Shaping a minibinder for an Actinomadura DUF3024 protein

The target was a DUF3024 domain-containing protein from Actinomadura. Its binding site combines strands, loops and one side of a helix, with aromatic side chains lying beside acidic ones.

Target sequence: MGQTSLIRYRVRRAVQHRYLEWRALRNRDIVMAHLDALVPPLERRGWRCVKTYEPDVVPVRVPLLRIYGADIAMTLCVLAVPYGLWSYYEAARGRDAWFCPCGDAEWAAETVDEFLRERSSTR

Starting binder, with 68 residues and three helices: MSKEIKKLVKEFKELKEKDGASSEELFDIAVEQAQSVASKNGGKLSESQKQAVQLAFAQVMREIKAAQ

Structure prediction before any mutation:
Amino acid sequence: MGQTSLIRYRVRRAVQHRYLEWRALRNRDIVMAHLDALVPPLERRGWRCVKTYEPDVVPVRVPLLRIYGADIAMTLCVLAVPYGLWSYYEAARGRDAWFCPCGDAEWAAETVDEFLRERSSTR
Amino acid sequence: MSKEIKKLVKEFKELKEKDGASSEELFDIAVEQAQSVASKNGGKLSESQKQAVQLAFAQVMREIKAAQ
């Protein structure tokens, strides 16, 4: 399974990327539902969430979830992954970076919490 | 913890440590394995299979982190 399988995934992933972006644009309701599901467990952990689902101020067409702490912030969106699955991506300058899968909002919030605490000066 | 989760924990730890696999790459592998089973049976992933893959991945990653 090891190295040969990983190489195959890397090649396949690069070819599929445009299709996955297109699917997210066509499925706004599913995307917003995944972002909505993340809010309660993030707020319970002390993070402030701002939903930017309509792009009237920012030229980004996909829905965004902005997550704020005292001295740190991150922005997530949801994009398609193969075979009808979805993942949270960090909407960073110039490109989106895969962050974690959708589907388990408690685990995703735990992952966001750990990520932000590691980057924050208030660890 | 099921036998399947224990096997994935071992496999993913090795891929991470020996091949430098990212968490994204590990998730892609998990999804491809689930799809391979579904394709053998002539189908696409059902909603329950999608949920199972996502939950299994979360559990595997928790176990890898707990072992550190």

At the start, the binder's second helix lay against target Y83, L85, W98 and P101, while its third ran from target G84 to W107, E110 and E114. All structures and binding effects here were computed, not measured. Each step mutated the working design, meaning the best one up to that point.

Step 1 changed Q to Y at position 35 and A to M at position 58, and was predicted to diminish binding. Binder Q35 had rested on target Y83, and binder A58 on target W107. Both replacements are larger and may have crowded those rings, but the variant could not be placed reliably.

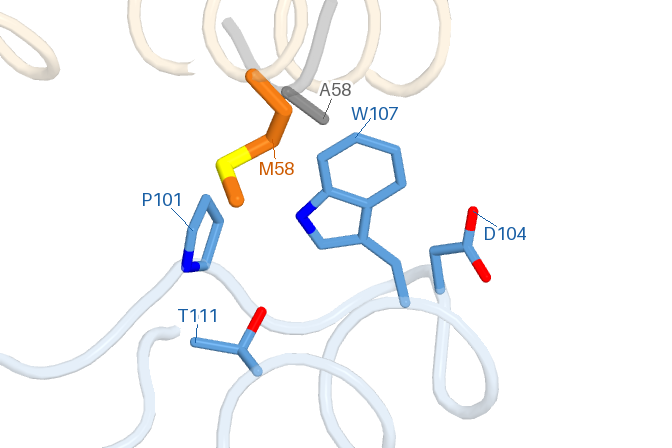
A to M at position 58 near target D104 and W107, with the old side chain gray, the new one orange and target residues blue. These views use one predicted model apiece and draw its polar contacts as dashes; the text follows the consensus of the predictions, so the two can differ.

Step 2 combined A to V at position 21, E to Q at position 24 and A to L at position 30. Together they were predicted to boost binding, and this became the working design. Binder position 21 lost contact with target L6, while Q24 stayed on target W98 without the former salt bridge to target R13. Binder position 30 had no lasting contact before or after. Elsewhere, binder Q54 gained target G103, but the contacts do not clearly explain the improvement.

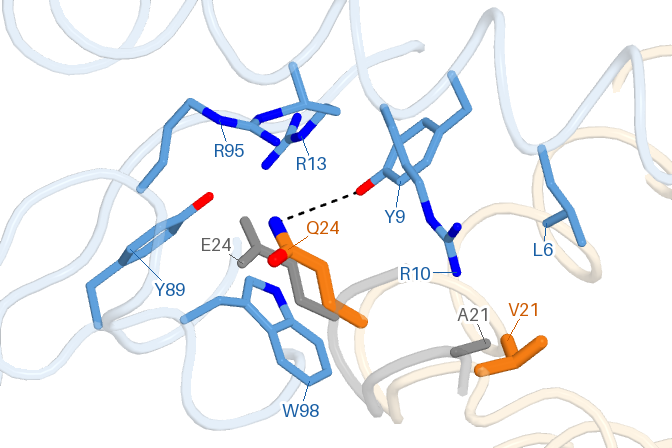
E to Q at position 24 and A to V at position 21, with target L6, R13 and W98.

In step 3, S to T at position 23, L to Y at position 55 and M to Q at position 61 were predicted to diminish binding greatly. The original residues had, respectively, grazed target W98 and pressed against D104 and W107. No dependable complex emerged, though polar glutamine may cover a tryptophan ring less well than methionine.

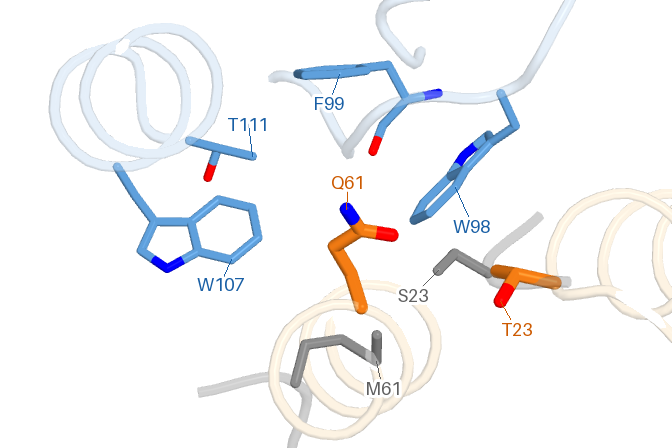
M to Q at position 61 and S to T at position 23, with target W98 and W107.

Step 4 tried E to Y at position 25, K to Q at position 50 and F to D at position 57. Predicted binding diminished sharply, leaving the binder's placement uncertain. Binder E25 had no stable contact, but K50 had hydrogen-bonded to the target's G84 backbone, and F57 had covered target P101 and W107. A negative charge against those nonpolar rings was plausibly costly.

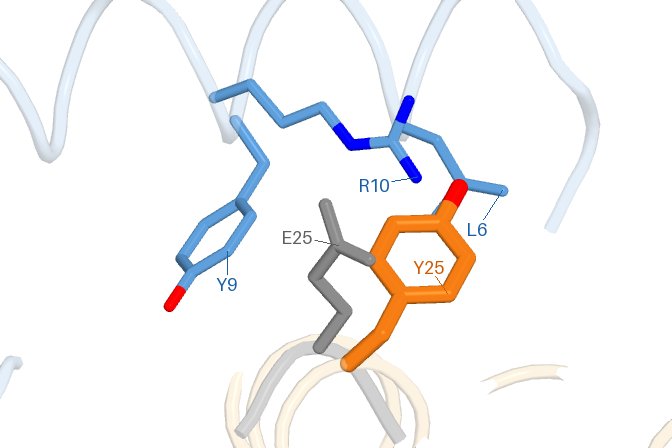
E to Y at position 25, overlaid on the earlier pose near target L6, Y9 and R10.

Changing D to N at position 28 and Q to D at position 54 in step 5 was predicted to diminish binding severely. Binder D28 had no consistent partner, whereas Q54 had touched target L85, C102 and G103 and hydrogen-bonded to the C102 backbone. Shorter, charged aspartate may fit poorly near target D104, although there was no trustworthy pose to check.

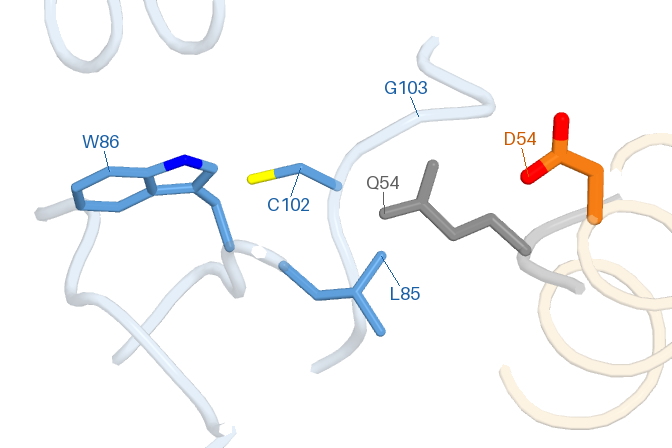
Q to D at position 54, overlaid on the earlier pose near target L85, C102 and G103.

Step 6 introduced E to Y at position 25 and F to M at positions 27 and 57, which were predicted to diminish binding. Binder Y25 found no steady partner, position 27 kept target W98 but lost P101, and position 57 traded target W107 for W98. The binder shifted, and its V31 left target Y83 and L85. Flexible methionines may hold the helices in place less well than rigid rings.

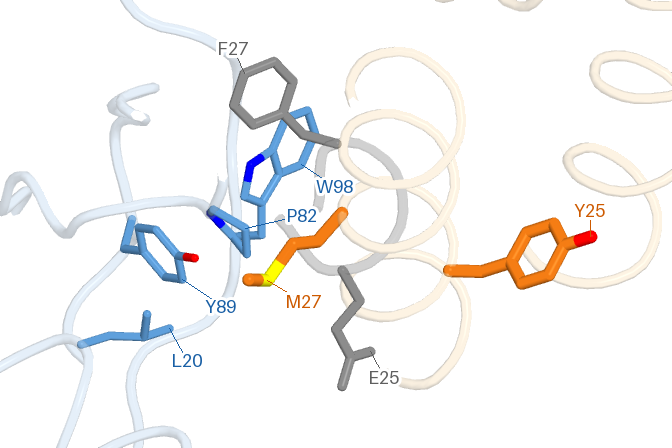
F to M at position 27 and E to Y at position 25 near target Y89 and W98, with the old binder overlaid on the new pose.

With Q to Y at position 35 and F to W at position 57, step 7 was predicted to diminish binding greatly. Binder Y35 still met target Y83, and W57 reached target W98 as well as P101 and W107. However, binder Q54 lost target L85, and binder L55 and A58 lost target D104. The added bulk may have unseated the third helix.

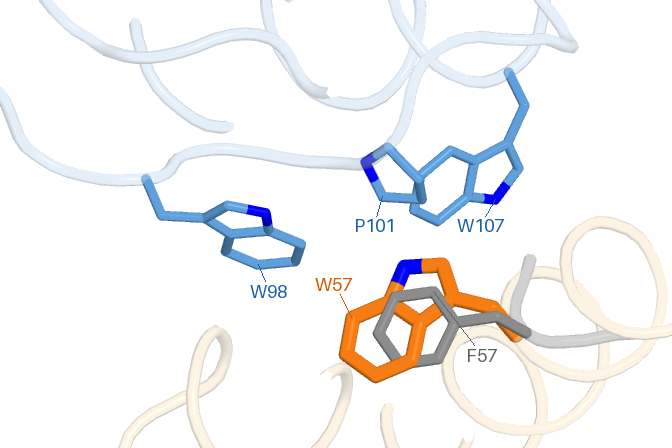
F to W at position 57, among target W98, P101 and W107.

Step 8 changed Q to W at position 24, F to L at position 27 and Q to V at position 35, and predicted binding diminished steeply. These second-helix residues had collectively covered target W98, P101 and Y83. All three replacements are hydrophobic, yet no convincing complex formed, suggesting that shape matters here too.

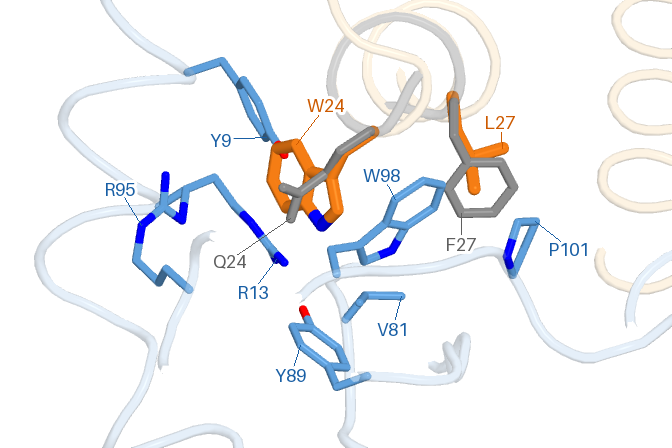
Q to W at position 24 and F to L at position 27, overlaid on the earlier pose near target W98 and P101.

Step 9 paired Q to N at position 35 with Q to V at position 54, and was predicted to boost binding. Binder N35 stayed against target Y83. Position 54 gave up target L85 and C102, including the backbone hydrogen bond, and now nestled against target P101, G103 and D104. A compact nonpolar fit may have outweighed that bond, though neither mutation was tested alone. Both joined the working design.

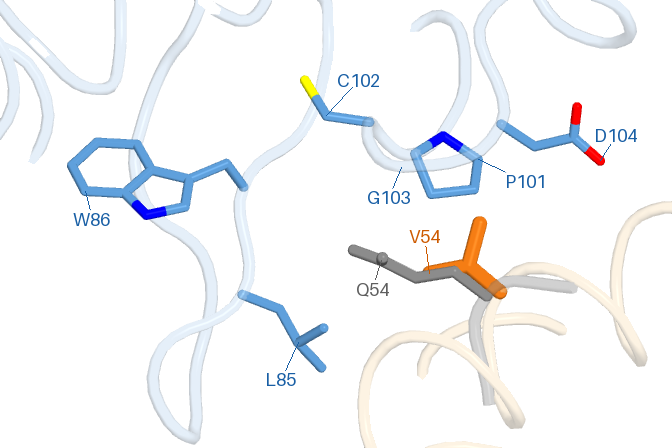
Q to V at position 54, beside target P101, C102, G103 and D104.

In step 10, F to W at position 27, V to L at position 54 and R to H at position 62 were predicted to diminish binding drastically. The model could not settle on a pose. Larger residues may have overfilled the spaces binder F27 and V54 occupied beside target P101, and histidine would probably forfeit the salt bridge from binder R62 to target E110.

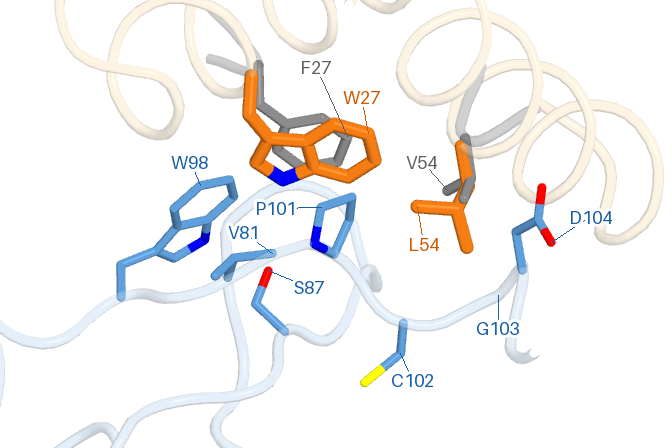
V to L at position 54 and F to W at position 27, overlaid on the earlier pose near target W98, P101 and G103.

Step 11 made D to S at position 19 and S to K at position 23, a pair predicted to diminish binding. Binder S19 newly brushed target Q3, L6 and R10, and K23 leaned on target W98 more fully than serine had. Binder E25 also gained a salt bridge to target R10. These added contacts do not account for the decline.

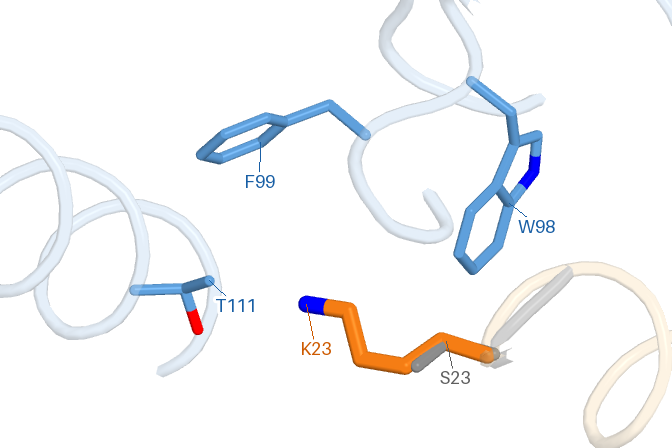
S to K at position 23 near target W98, with the old binder overlaid on the new pose.

For step 12, K to R at position 10 and V to I at position 60 were predicted to leave binding essentially unchanged. Neither binder position engaged the target steadily before or after these conservative swaps. Salt bridges appeared from binder E25 and D28 to target R10 and R13 without evident benefit, and the working design stayed as it was.

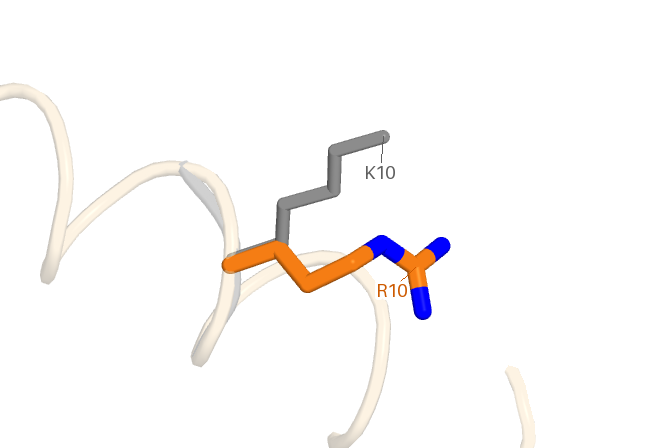
K to R at binder position 10, with the old binder overlaid on the new pose and no target residue close enough to draw.

Step 13 changed N to M at position 35 and V to T at position 54, which were predicted to diminish binding greatly. Binder M35 kept target Y83, while T54 kept target G103 and D104 but lost P101. Threonine resembles valine with a hydroxyl replacing one methyl, so the loss may reflect a need for nonpolar contact with the proline. The methionine could also have contributed.

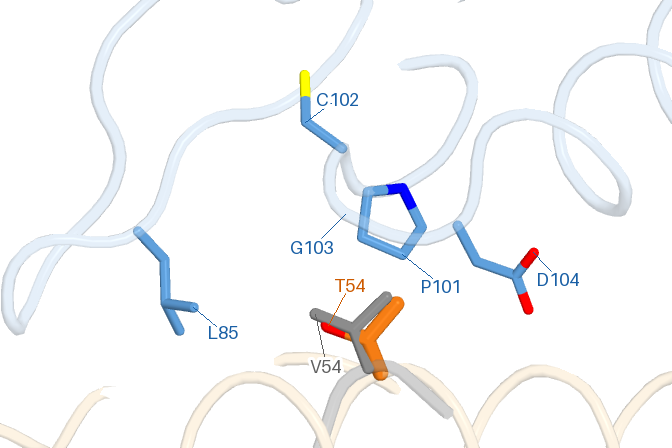
V to T at position 54, beside target P101, G103 and D104.

Step 14 brought F to I at position 27, E to I at position 32 and Q to R at position 51. They were predicted to diminish binding sharply, and no reliable arrangement was found. Binder F27 had covered target W98 and P101, while E32 and Q51 had hydrogen-bonded to target Y83 and the G103 backbone, respectively. Isoleucine offers neither a ring nor a side-chain hydrogen bond, which may explain part of the loss.

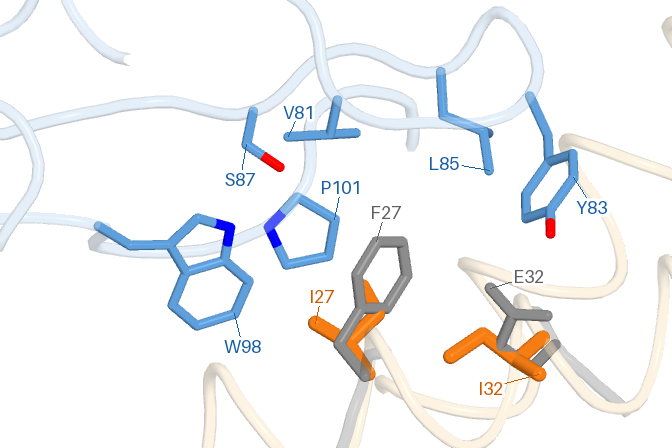
F to I at position 27 and E to I at position 32, overlaid on the earlier pose near target Y83, W98 and P101.

In step 15, L to V at position 8 and S to K at position 23 were predicted to diminish binding. Binder position 8 remained off the interface, and K23 only skimmed target W98, F99 and T111. Sharing this lysine with step 11 makes it a suspect, though the smaller valine could also have loosened the binder's own packing.

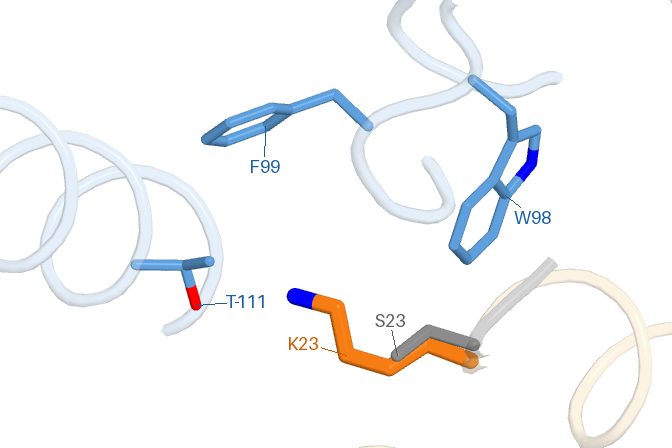
S to K at position 23 near target W98, F99 and T111, with the old binder overlaid on the new pose.

Step 16 swapped E to S at position 32 and F to H at position 57, and predicted binding diminished. Binder position 32 lost its hydrogen bond to target Y83 and now hardly reached the ring. Binder H57 retained target P101 and W107 but lost W98. Both smaller side chains seemed to leave aromatic surface less well covered.

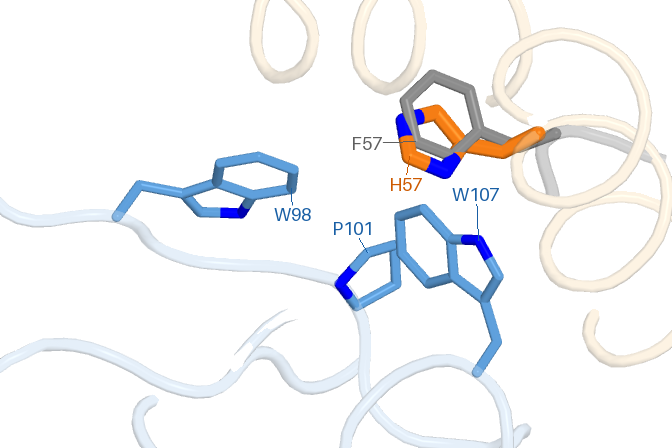
F to H at position 57 near target W98, P101 and W107, with the old binder overlaid on the new pose.

The mutations in step 17, F to R at position 27 and A to E at position 58, were predicted to diminish binding severely. Binder F27 had sat on target W98 and P101, and A58 on target W107. Burying charges against these rings was probably unfavorable, but the resulting complex was too uncertain to inspect.

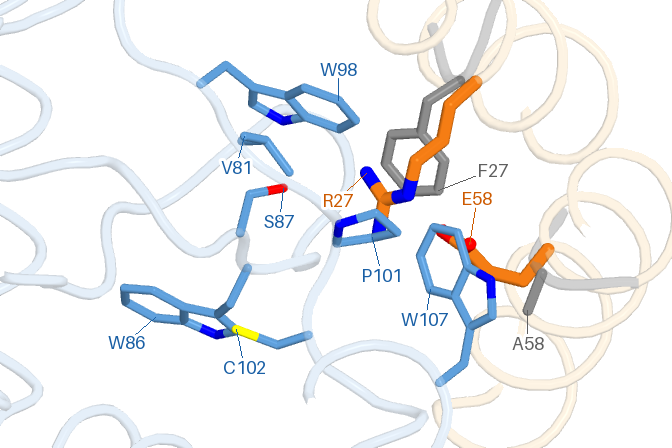
F to R at position 27 and A to E at position 58, overlaid on the earlier pose near target W98, P101 and W107.

Step 18 took N to A at position 35 and V to Q at position 54, and was predicted to diminish binding greatly. Binder A35 still touched target Y83. Binder Q54 recovered its hydrogen bond to the target's C102 backbone but lost P101 and D104, again suggesting that valine's fit was worth more than that bond.

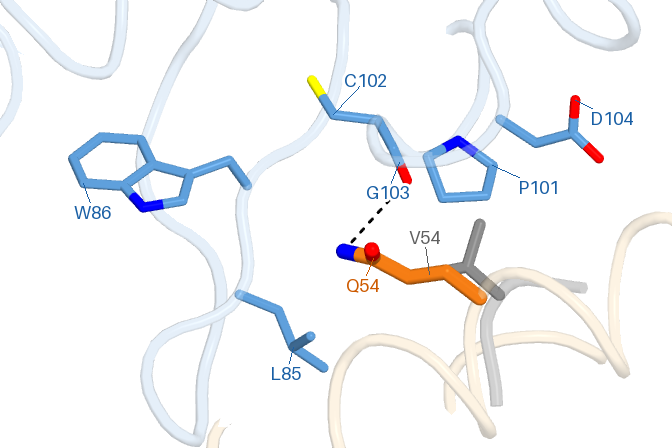
V to Q at position 54, beside target L85, C102 and G103.

Step 19 combined S to L at position 23 with V to Q at position 54. Predicted binding diminished steeply, with no credible placement for the binder. Losing valine's fit against target P101, G103 and D104 is a likely cause, though leucine also added bulk where serine had only grazed target W98.

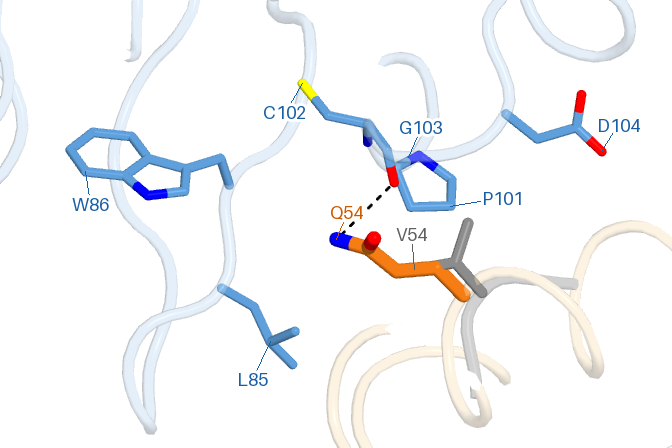
V to Q at position 54, with target P101, G103 and D104.

The best design overall came from step 9 and was predicted to bind far better than the start. It carried A to V at position 21, E to Q at position 24, A to L at position 30, Q to N at position 35 and Q to V at position 54, and its interface was modelled with confidence.

Final sequence: MSKEIKKLVKEFKELKEKDGVSSQELFDILVEQANSVASKNGGKLSESQKQAVVLAFAQVMREIKAAQ

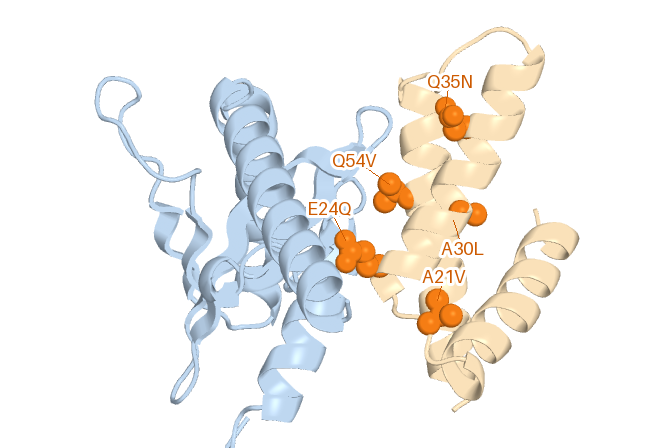
The final complex, with the target pale blue, the binder pale orange and side chains that differ from the start as orange spheres.

Because mutations always came in groups, preferences at single positions remain inferences. The predictions favor a nonpolar center: binder phenylalanines at 27 and 57 over target W98 and P101, valine at 54 against target P101, G103 and D104, and binder A58 and M61 joining F57 on target W107. Along the second helix, they favor binder Q24 on target W98, with V31 and N35 against target Y83.

Around that center, the favored design keeps hydrogen bonds from binder E32 to target Y83 and from binder K50 and Q51 to the target's G84 and G103 backbones, plus salt bridges from binder R62 and K65 to target E110 and E114. The predictions argue against charges in the center, replacing either phenylalanine, larger or more polar residues at binder position 54, and extra bulk at 23 or 58.